Substitutions in a nanobody directed at a Comamonadaceae addiction module component

Target, an addiction module component from Comamonadaceae (possibly one domain of it): MTTTLRYLDFDYSEDTEDHGTFDAMASTPPERTPEVEAEIALVLAWAEATFPGARGALDEGAMWDCDVQRTREENPRLDTLTLSLSGTADFCAALRERFGLD

Starting nanobody (VHH): ELQLVESGGGLVQAGGSLTVSCAASGFTFSDYAMGWSRQAPGKERELVAGIDAFGDIVYADTVKGRFTISRDNAKNTLYLQMNSLKPEDTAMYYCARFKGKFFNIRVEIYWGQGTQVTVSG

The predicted pose of the binder on its target:
């Protein structure tokens, strides 16, 4: 079952080891921040449920890792949230299928 | 090739109104967040208004209540209606296209050539 993401629009990059990284950024009016955070949480909850206990450093044998950052911008006021997901080829393929990504 | 062409600038008296337009080509206009930035002499460029692909709008505090951004996706055109103009609104106004559907201000933004707005009095 594919779930369409409203806010997170991922760019993909791959290193020579078939590990991949998906980076998404959304800058929205602050009143949207709870919706963006909920979408990030949905993606992370899916990742943990699908690859339980496998998050961590990829060079230490983990299957996936993540980084989430929030930055408050001024003039105009925006909240920028970023989600970086990295993983093995298996993780990246599952992410693509689950969320309909390229 | 991606092009953004601004027009409609000019000289206007303080308290007056002016609309600037931006004709866009070379990309699917409706898929992108768009905005207006301005740069006065000796100042940094600032984003004054933005409208994303879903219609969400933001304004800088200095223009709220006076400026209105809008887009016409059928005509690939972005507008900025400026009312109650002040001398401090004098600047070169640039059409901006963001990287994607939202205001991704931390990545490279494509700018047009600009149109000059001068407010006297």
């Amino acid at each position: 079952m594919t779930t369409t993401l409203r806010y997170l629009d991922f760019d993909y990059s791959e290193d020579t080891e078939d590990h991949g990284t998906f980076d998404a950024m959304a800058s929205t009016p602050p009143e949207r921040t709870p919706e963006v955070e909920a979408e990030i949480a949905l993606v992370l909850a899916w990742a943990e449920a699908t690859f339980p206990g496998a998050r961590g450093a990829l060079d230490e044998g983990a299957m996936w890792d993540c980084d989430v950052q929030r930055t408050r911008e001024e003039n105009p006021r925006l909240d920028t949230l970023t989600l970086s997901l990295s993983g093995t080829a298996d993780f990246c393929a599952a992410l693509r299928e689950r969320f309909g990504l390229d | 090739e991606l092009q953004l062409v601004e027009s409609g600038g000019g000289l206007v008296q303080a308290g007056g109104s002016l609309t600037v337009s931006c004709a866009a080509s070379g990309f699917t206009f409706s898929d992108y967040a768009m905005g207006w930035s301005r740069q006065a002499p000796g100042k940094e460029r600032e984003l004054v208004a933005g409208i994303d692909a879903f219609g969400d709008i933001v304004y800088a505090d200095t223009v709220k209540g006076r400026f209105t951004i809008s887009r016409d996706n059928a005509k690939n055109t972005l507008y900025l209606q400026m009312n109650s103009l002040k001398p401090e609104d004098t600047a070169m106004y640039y059409c901006a296209r963001f990287k994607g559907k939202f205001f991704n201000i931390r990545v490279e933004i494509y700018w047009g050539q600009g149109t000059q707005v001068t407010v006297s009095g």

The site spanned several target strands and their adjoining loops. The binder's CDR3 lay over target Met25, Ser27 and Leu78, with salt bridges to Asp11 and Glu73, while CDR2 and nearby framework residues met target Pro29, Pro76, Arg77 and the helix residue Arg32. Numbering is sequential along each chain. All structures and outcomes here were predicted by a model, not measured.

The first variant carried F54A in CDR2, where the binder's Phe54 only grazed target Arg6. The predicted outcome was a loss of binding. The variant could not be placed reliably on the target, and so slight an original contact did not explain the loss. The starting design remained the best so far.

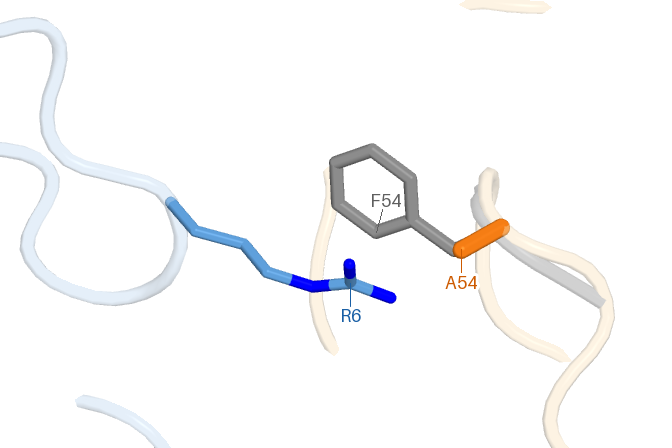
F54A laid onto the earlier design's pose near target Arg6, with the old side chain gray, the new one orange and target residues blue. Only one of the repeated predictions is pictured each time, with dashes for its possible hydrogen bonds; the text follows the consensus of the predictions, so the two can differ.

F103L altered a CDR3 residue that packed against target Leu78 and hydrogen-bonded through its backbone to Ser27. The variant was predicted to be neither stronger nor weaker than the starting design and was not kept. Leu103 preserved the backbone pairing and the Leu78 contact, suggesting that the ring was dispensable, although binder Val107 lost contact with target Met25.

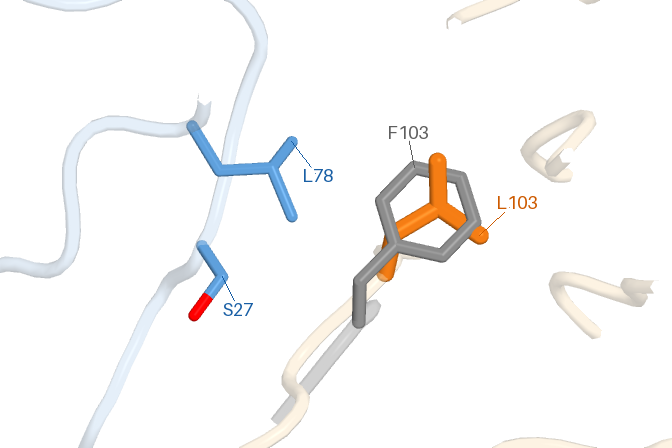
F103L with target Ser27 and Leu78.

V58M lengthened a CDR2 side chain that sat against target Pro29, Pro76 and Leu78. The prediction marked it as unfavorable for binding, and it was dropped. No dependable pose emerged; a compact valine may have suited this nonpolar patch better than a long, flexible methionine.

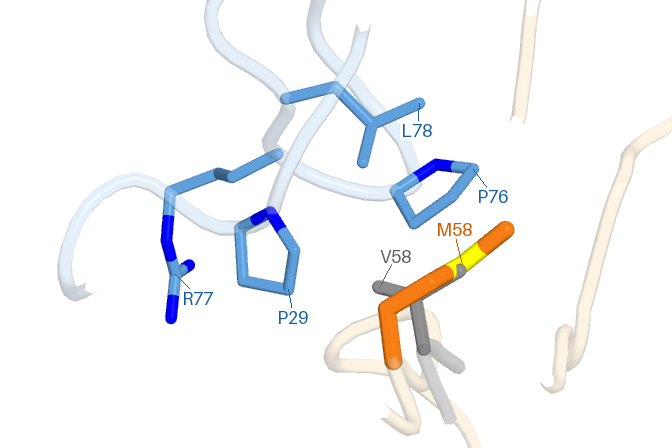
V58M with target Pro29, Pro76, Arg77 and Leu78.

N104L replaced the CDR3 asparagine resting on target Met25 with a nonpolar residue of similar size. On this prediction, binding would be no different, and the substitution was set aside. Leu104 still touched Met25. New packing by binder residues 54, 56 and 102 may have offset losses elsewhere, including the backbone pairing of Phe103 with target Ser27.

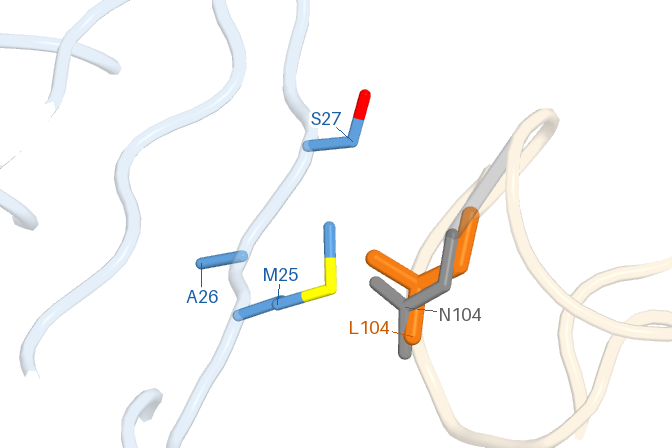
N104L with target Met25, Ala26 and Ser27.

N104Y put an aromatic ring in place of the same asparagine over target Met25. Given this substitution, the nanobody was expected to bind much as before, so Asn104 stayed. Tyr104 reached target Ala26 as well as Met25, but the extra packing apparently added little.

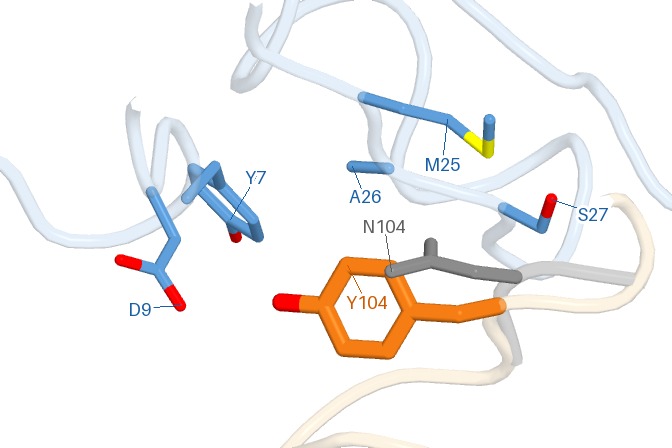
N104Y with target Tyr7, Asp9, Met25, Ala26 and Ser27.

R106N removed a CDR3 arginine that lay against target Met25 and Thr71 and formed a salt bridge with Glu73. The computed outcome was a loss of binding, and Arg106 was retained. The variant had no trustworthy pose. A short, neutral asparagine probably replaced neither the charge pairing nor the packing of the long arginine chain.

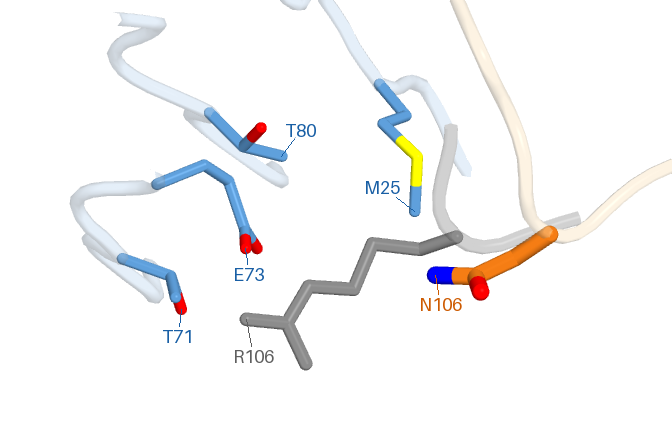
R106N with target Met25, Thr71, Glu73 and Thr80.

D56Y exchanged the CDR2 aspartate that formed a salt bridge with target Arg32 for a bulky, neutral residue. Built from the starting design, this variant was the weaker predicted binder and was discarded. Its placement was uncertain, but loss of the negative charge facing Arg32 was a plausible cause.

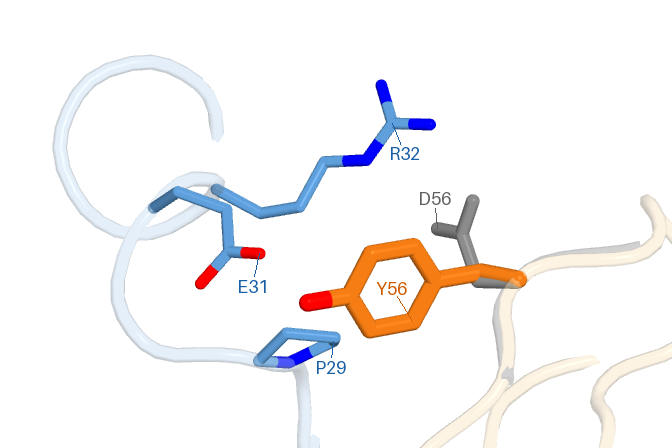
D56Y laid onto the earlier design's pose, with target Pro29, Glu31 and Arg32.

The next variant combined F103L and V107G in CDR3. Phe103 had paired with the target backbone at Ser27 and touched Leu78, while Val107 had packed against target Met25. The prediction favored the pair for binding, and it became the best design so far. Leu103 kept the backbone pairing without the Leu78 contact, Gly107 scarcely reached Met25, and binder Lys101 gained a hydrogen bond to the backbone of target Arg6. Because F103L alone had been neutral, the gain pointed to V107G, by itself or together with the leucine. Glycine may have let the loop settle more comfortably.

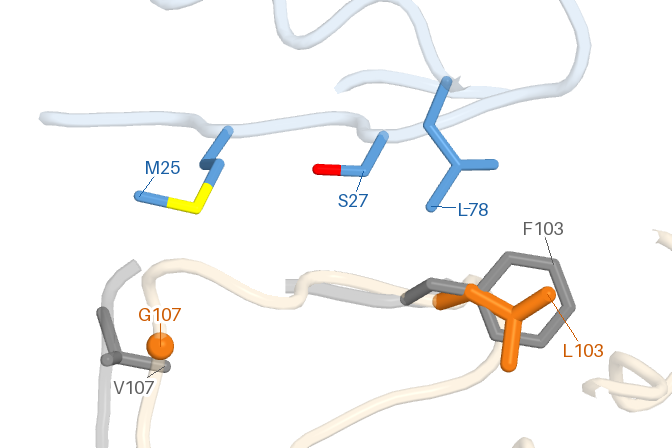
F103L and V107G with target Met25, Ser27 and Leu78.

N104H was made in this new background, where Asn104 packed against target Met25 and hydrogen-bonded to the backbones of Met25 and Ser27. On this prediction, binding would be weaker, so the asparagine was kept. His104 added contact with Ala26 but lost the Ser27 bond, and binder Arg106 stopped packing against target Glu73. Position 104 had tolerated change earlier and may have become more demanding once its amide engaged the target backbone.

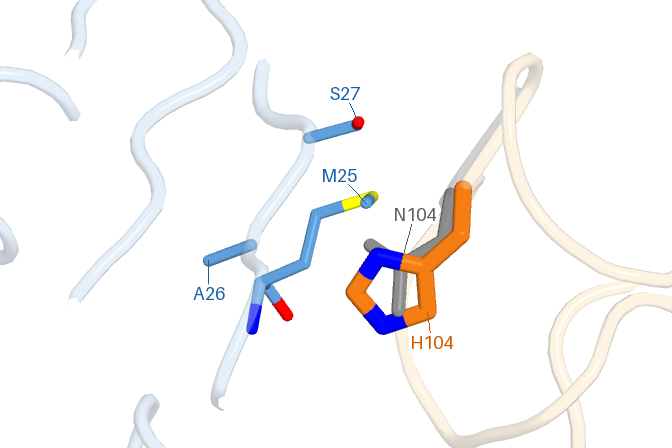
N104H with target Met25, Ala26 and Ser27.

L103S placed a small polar residue where Leu103 paired, backbone to backbone, with target Ser27. With it, the nanobody was expected to bind less well, and it was not carried forward. Ser103 made only marginal contact with Ser27, and binder residues 101, 104 and 105 also lost contacts, although Phe54 gained some. The leucine side chain may have helped hold the loop in position.

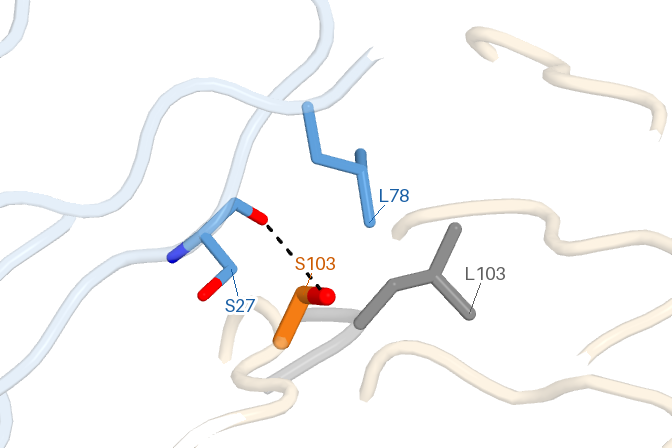
L103S with target Ser27 and Leu78.

Y59W enlarged a CDR2 aromatic residue that just brushed target Pro76. The modelled outcome was no real change in binding, and Tyr59 stayed. Trp59 touched Pro76 just as lightly, consistent with a position at the edge of the interface.

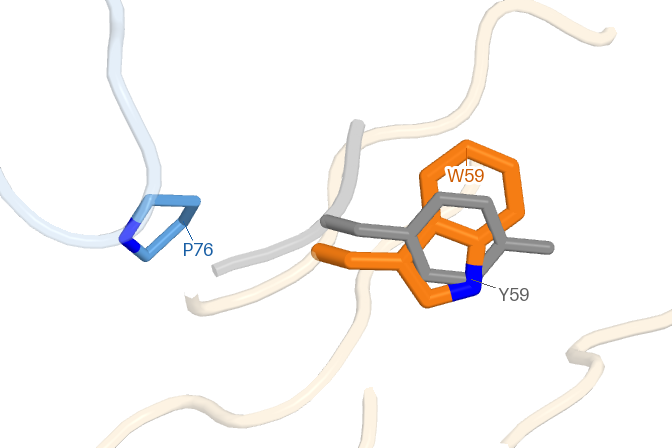
Y59W with target Pro76.

R106T replaced the binder arginine that now packed against target Met25 and Glu73 and formed a salt bridge with the latter. Compared with the best design so far, the variant was a far weaker predicted binder and was rejected. No reliable pose was obtained. As with asparagine, the likely problem was the loss of both reach and positive charge.

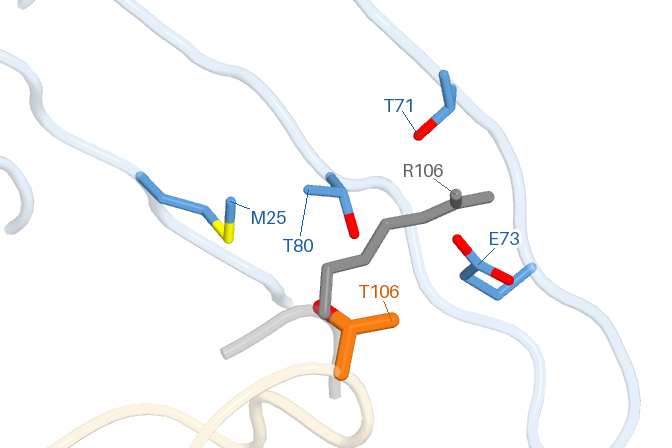
R106T with target Met25, Thr71, Glu73 and Thr80.

L103I substituted an isomer for the leucine whose backbone paired with target Ser27. The prediction counted it as a setback for binding, and leucine was retained. The variant could not be positioned with confidence. Isoleucine branches closer to the backbone, which may have disturbed the local fit of the loop.

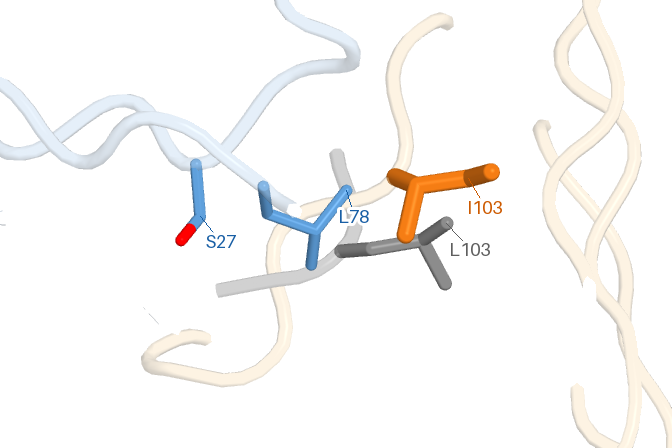
L103I with target Ser27 and Leu78.

D56Q put a neutral amide in place of the binder aspartate paired with target Arg32. On this prediction, binding would be much weaker, and Asp56 was kept. Again there was no dependable pose. Together with the tyrosine result, this suggested that the position needed a negative charge and that polarity alone was insufficient.

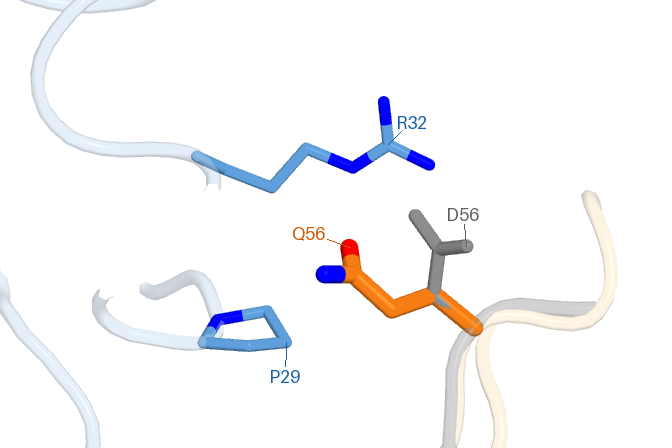
D56Q laid onto the earlier design's pose, with target Pro29 and Arg32.

F102W enlarged the CDR3 ring that lay against target Tyr7 and Thr28. With this substitution, the nanobody was expected to bind better, and it became the best design so far. Trp102 kept those contacts, reached target Arg6, Ala26 and Arg32, and hydrogen-bonded to the Tyr7 backbone, while binder Lys101 lost its bond to Arg6. The gain may have come from the wider packing or from the indole NH, a hydrogen-bond donor that phenylalanine lacks.

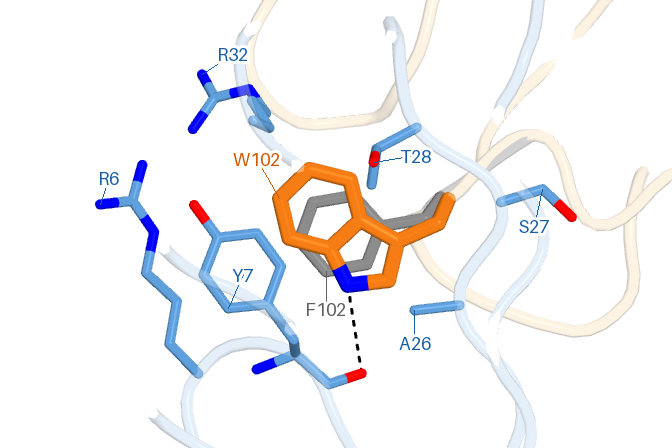
F102W with target Arg6, Tyr7, Ala26, Ser27, Thr28 and Arg32.

V58M was then tested in the Trp102 design, in which Val58 packed only against target Pro76. The predicted outcome was a loss of binding, and valine stayed. Met58 reached target Pro29, Pro76 and Leu78, but binder Leu103 lost the Leu78 contact it made in this background. Methionine thus fared worse in both settings, possibly because it crowded a patch shared with CDR3.

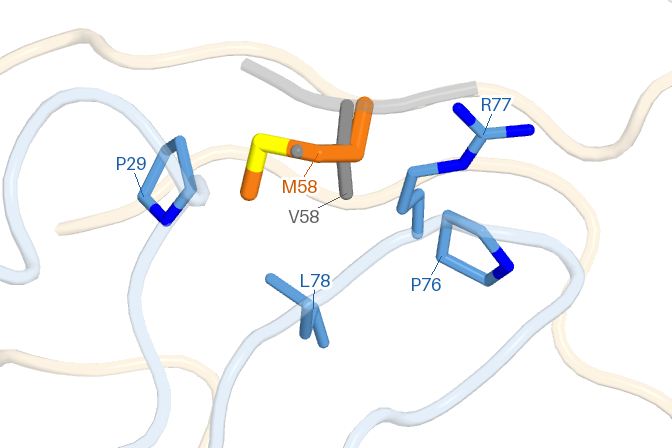
V58M with target Pro29, Pro76, Arg77 and Leu78.

L103Y introduced a phenolic ring where Leu103 paired with the backbone of target Ser27 and touched Leu78. The variant was modelled as a far weaker binder than the best design so far and was dropped. Tyr103 kept both interactions and added packing against Ser27. Binder Ile105 gained a hydrogen bond to Ser27, and that of Trp102 moved from target Tyr7 to Arg6. These contacts did not explain so large a loss. Since phenylalanine had matched leucine earlier, the hydroxyl or the changed neighboring residues may have been responsible.

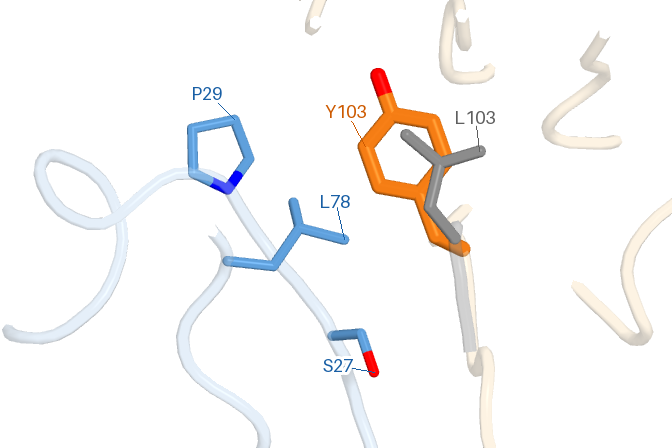
L103Y with target Ser27, Pro29 and Leu78.

I105V shortened a CDR3 side chain that rested on target Glu73 and Leu78. The prediction rated it a benefit to binding, and the variant became the best design so far. Val105 touched Glu73 but no longer Leu78, so the contacts offered no clear explanation. The smaller side chain may simply have been easier to accommodate.

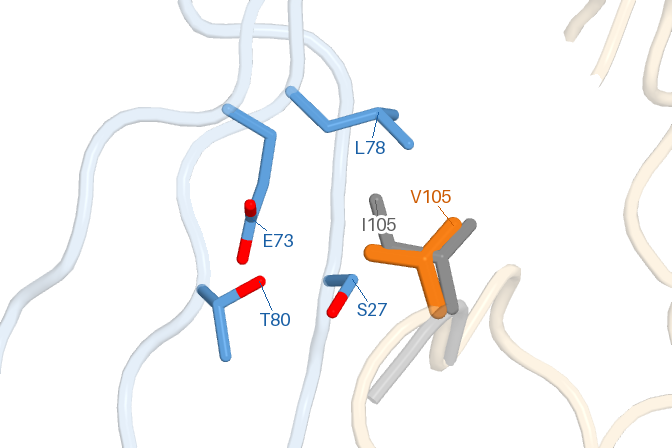
I105V with target Ser27, Glu73, Leu78 and Thr80.

W102T put a small polar residue in place of the tryptophan, which now packed against target Tyr7, Thr28 and Arg32 and hydrogen-bonded to the Tyr7 backbone. On this prediction, binding would be stronger, and the substitution was kept. Thr102 lay against target Ala26, Ser27 and Thr28 and hydrogen-bonded to the Ser27 backbone. Binder Phe54 gained packing against target Arg6 and Tyr7, as did Val58 against Pro29. Both replacements at position 102 thus bonded to the target backbone, and the smaller one may also have let CDR2 approach more closely.

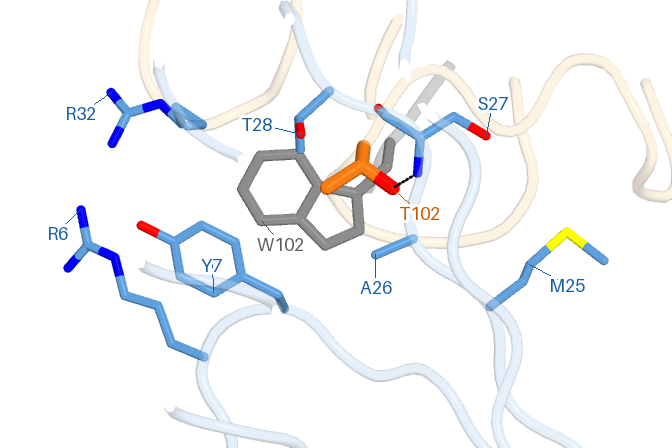
W102T with target Arg6, Tyr7, Met25 through Thr28, and Arg32.

The best design overall carried F102T (by way of tryptophan), F103L, I105V and V107G. It was predicted to bind far better than the starting design, and its interface was modelled with confidence.

Final sequence: ELQLVESGGGLVQAGGSLTVSCAASGFTFSDYAMGWSRQAPGKERELVAGIDAFGDIVYADTVKGRFTISRDNAKNTLYLQMNSLKPEDTAMYYCARFKGKTLNVRGEIYWGQGTQVTVSG

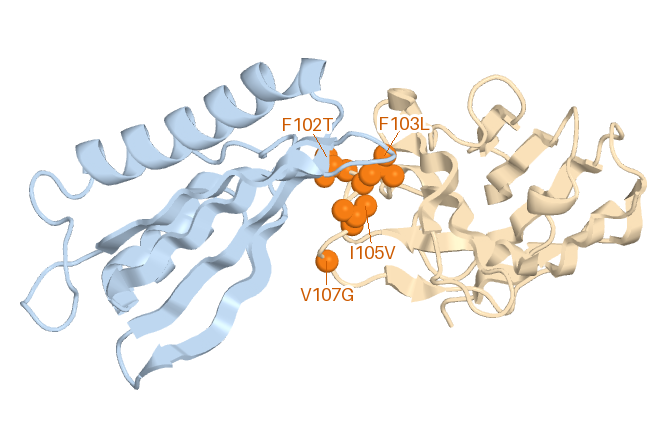
The final complex, with the target pale blue, the binder pale orange and side chains that differ from the start as orange spheres.

Against this target, the predictions favored a binder with two charge pairs intact: an acidic residue at binder position 56 facing target Arg32, and a long basic residue at 106 facing target Glu73. Every neutral replacement at either position weakened predicted binding, sometimes greatly. Binder Lys99 also formed salt bridges with target Asp9 and Asp11, while framework Leu47 and Asp61 met target Pro76 and Asn75, but these positions were never varied.

Along the target strand from Met25 to Thr28, the predictions favored modest CDR3 side chains and hydrogen bonds to the target backbone. That meant a small donor, threonine, at binder position 102, leucine at 103 with its backbone paired to Ser27, asparagine at 104, valine at 105 and, alongside Leu103, glycine at 107. In CDR2, they favored phenylalanine at 54 beside target Arg6 and Tyr7, and a compact valine at 58 against target Pro29, Pro76 and Leu78. They disfavored alanine at 54, methionine at 58, histidine at 104, and serine, isoleucine or especially tyrosine at 103. A larger side chain that touched more of the target was not a reliable route to stronger predicted binding.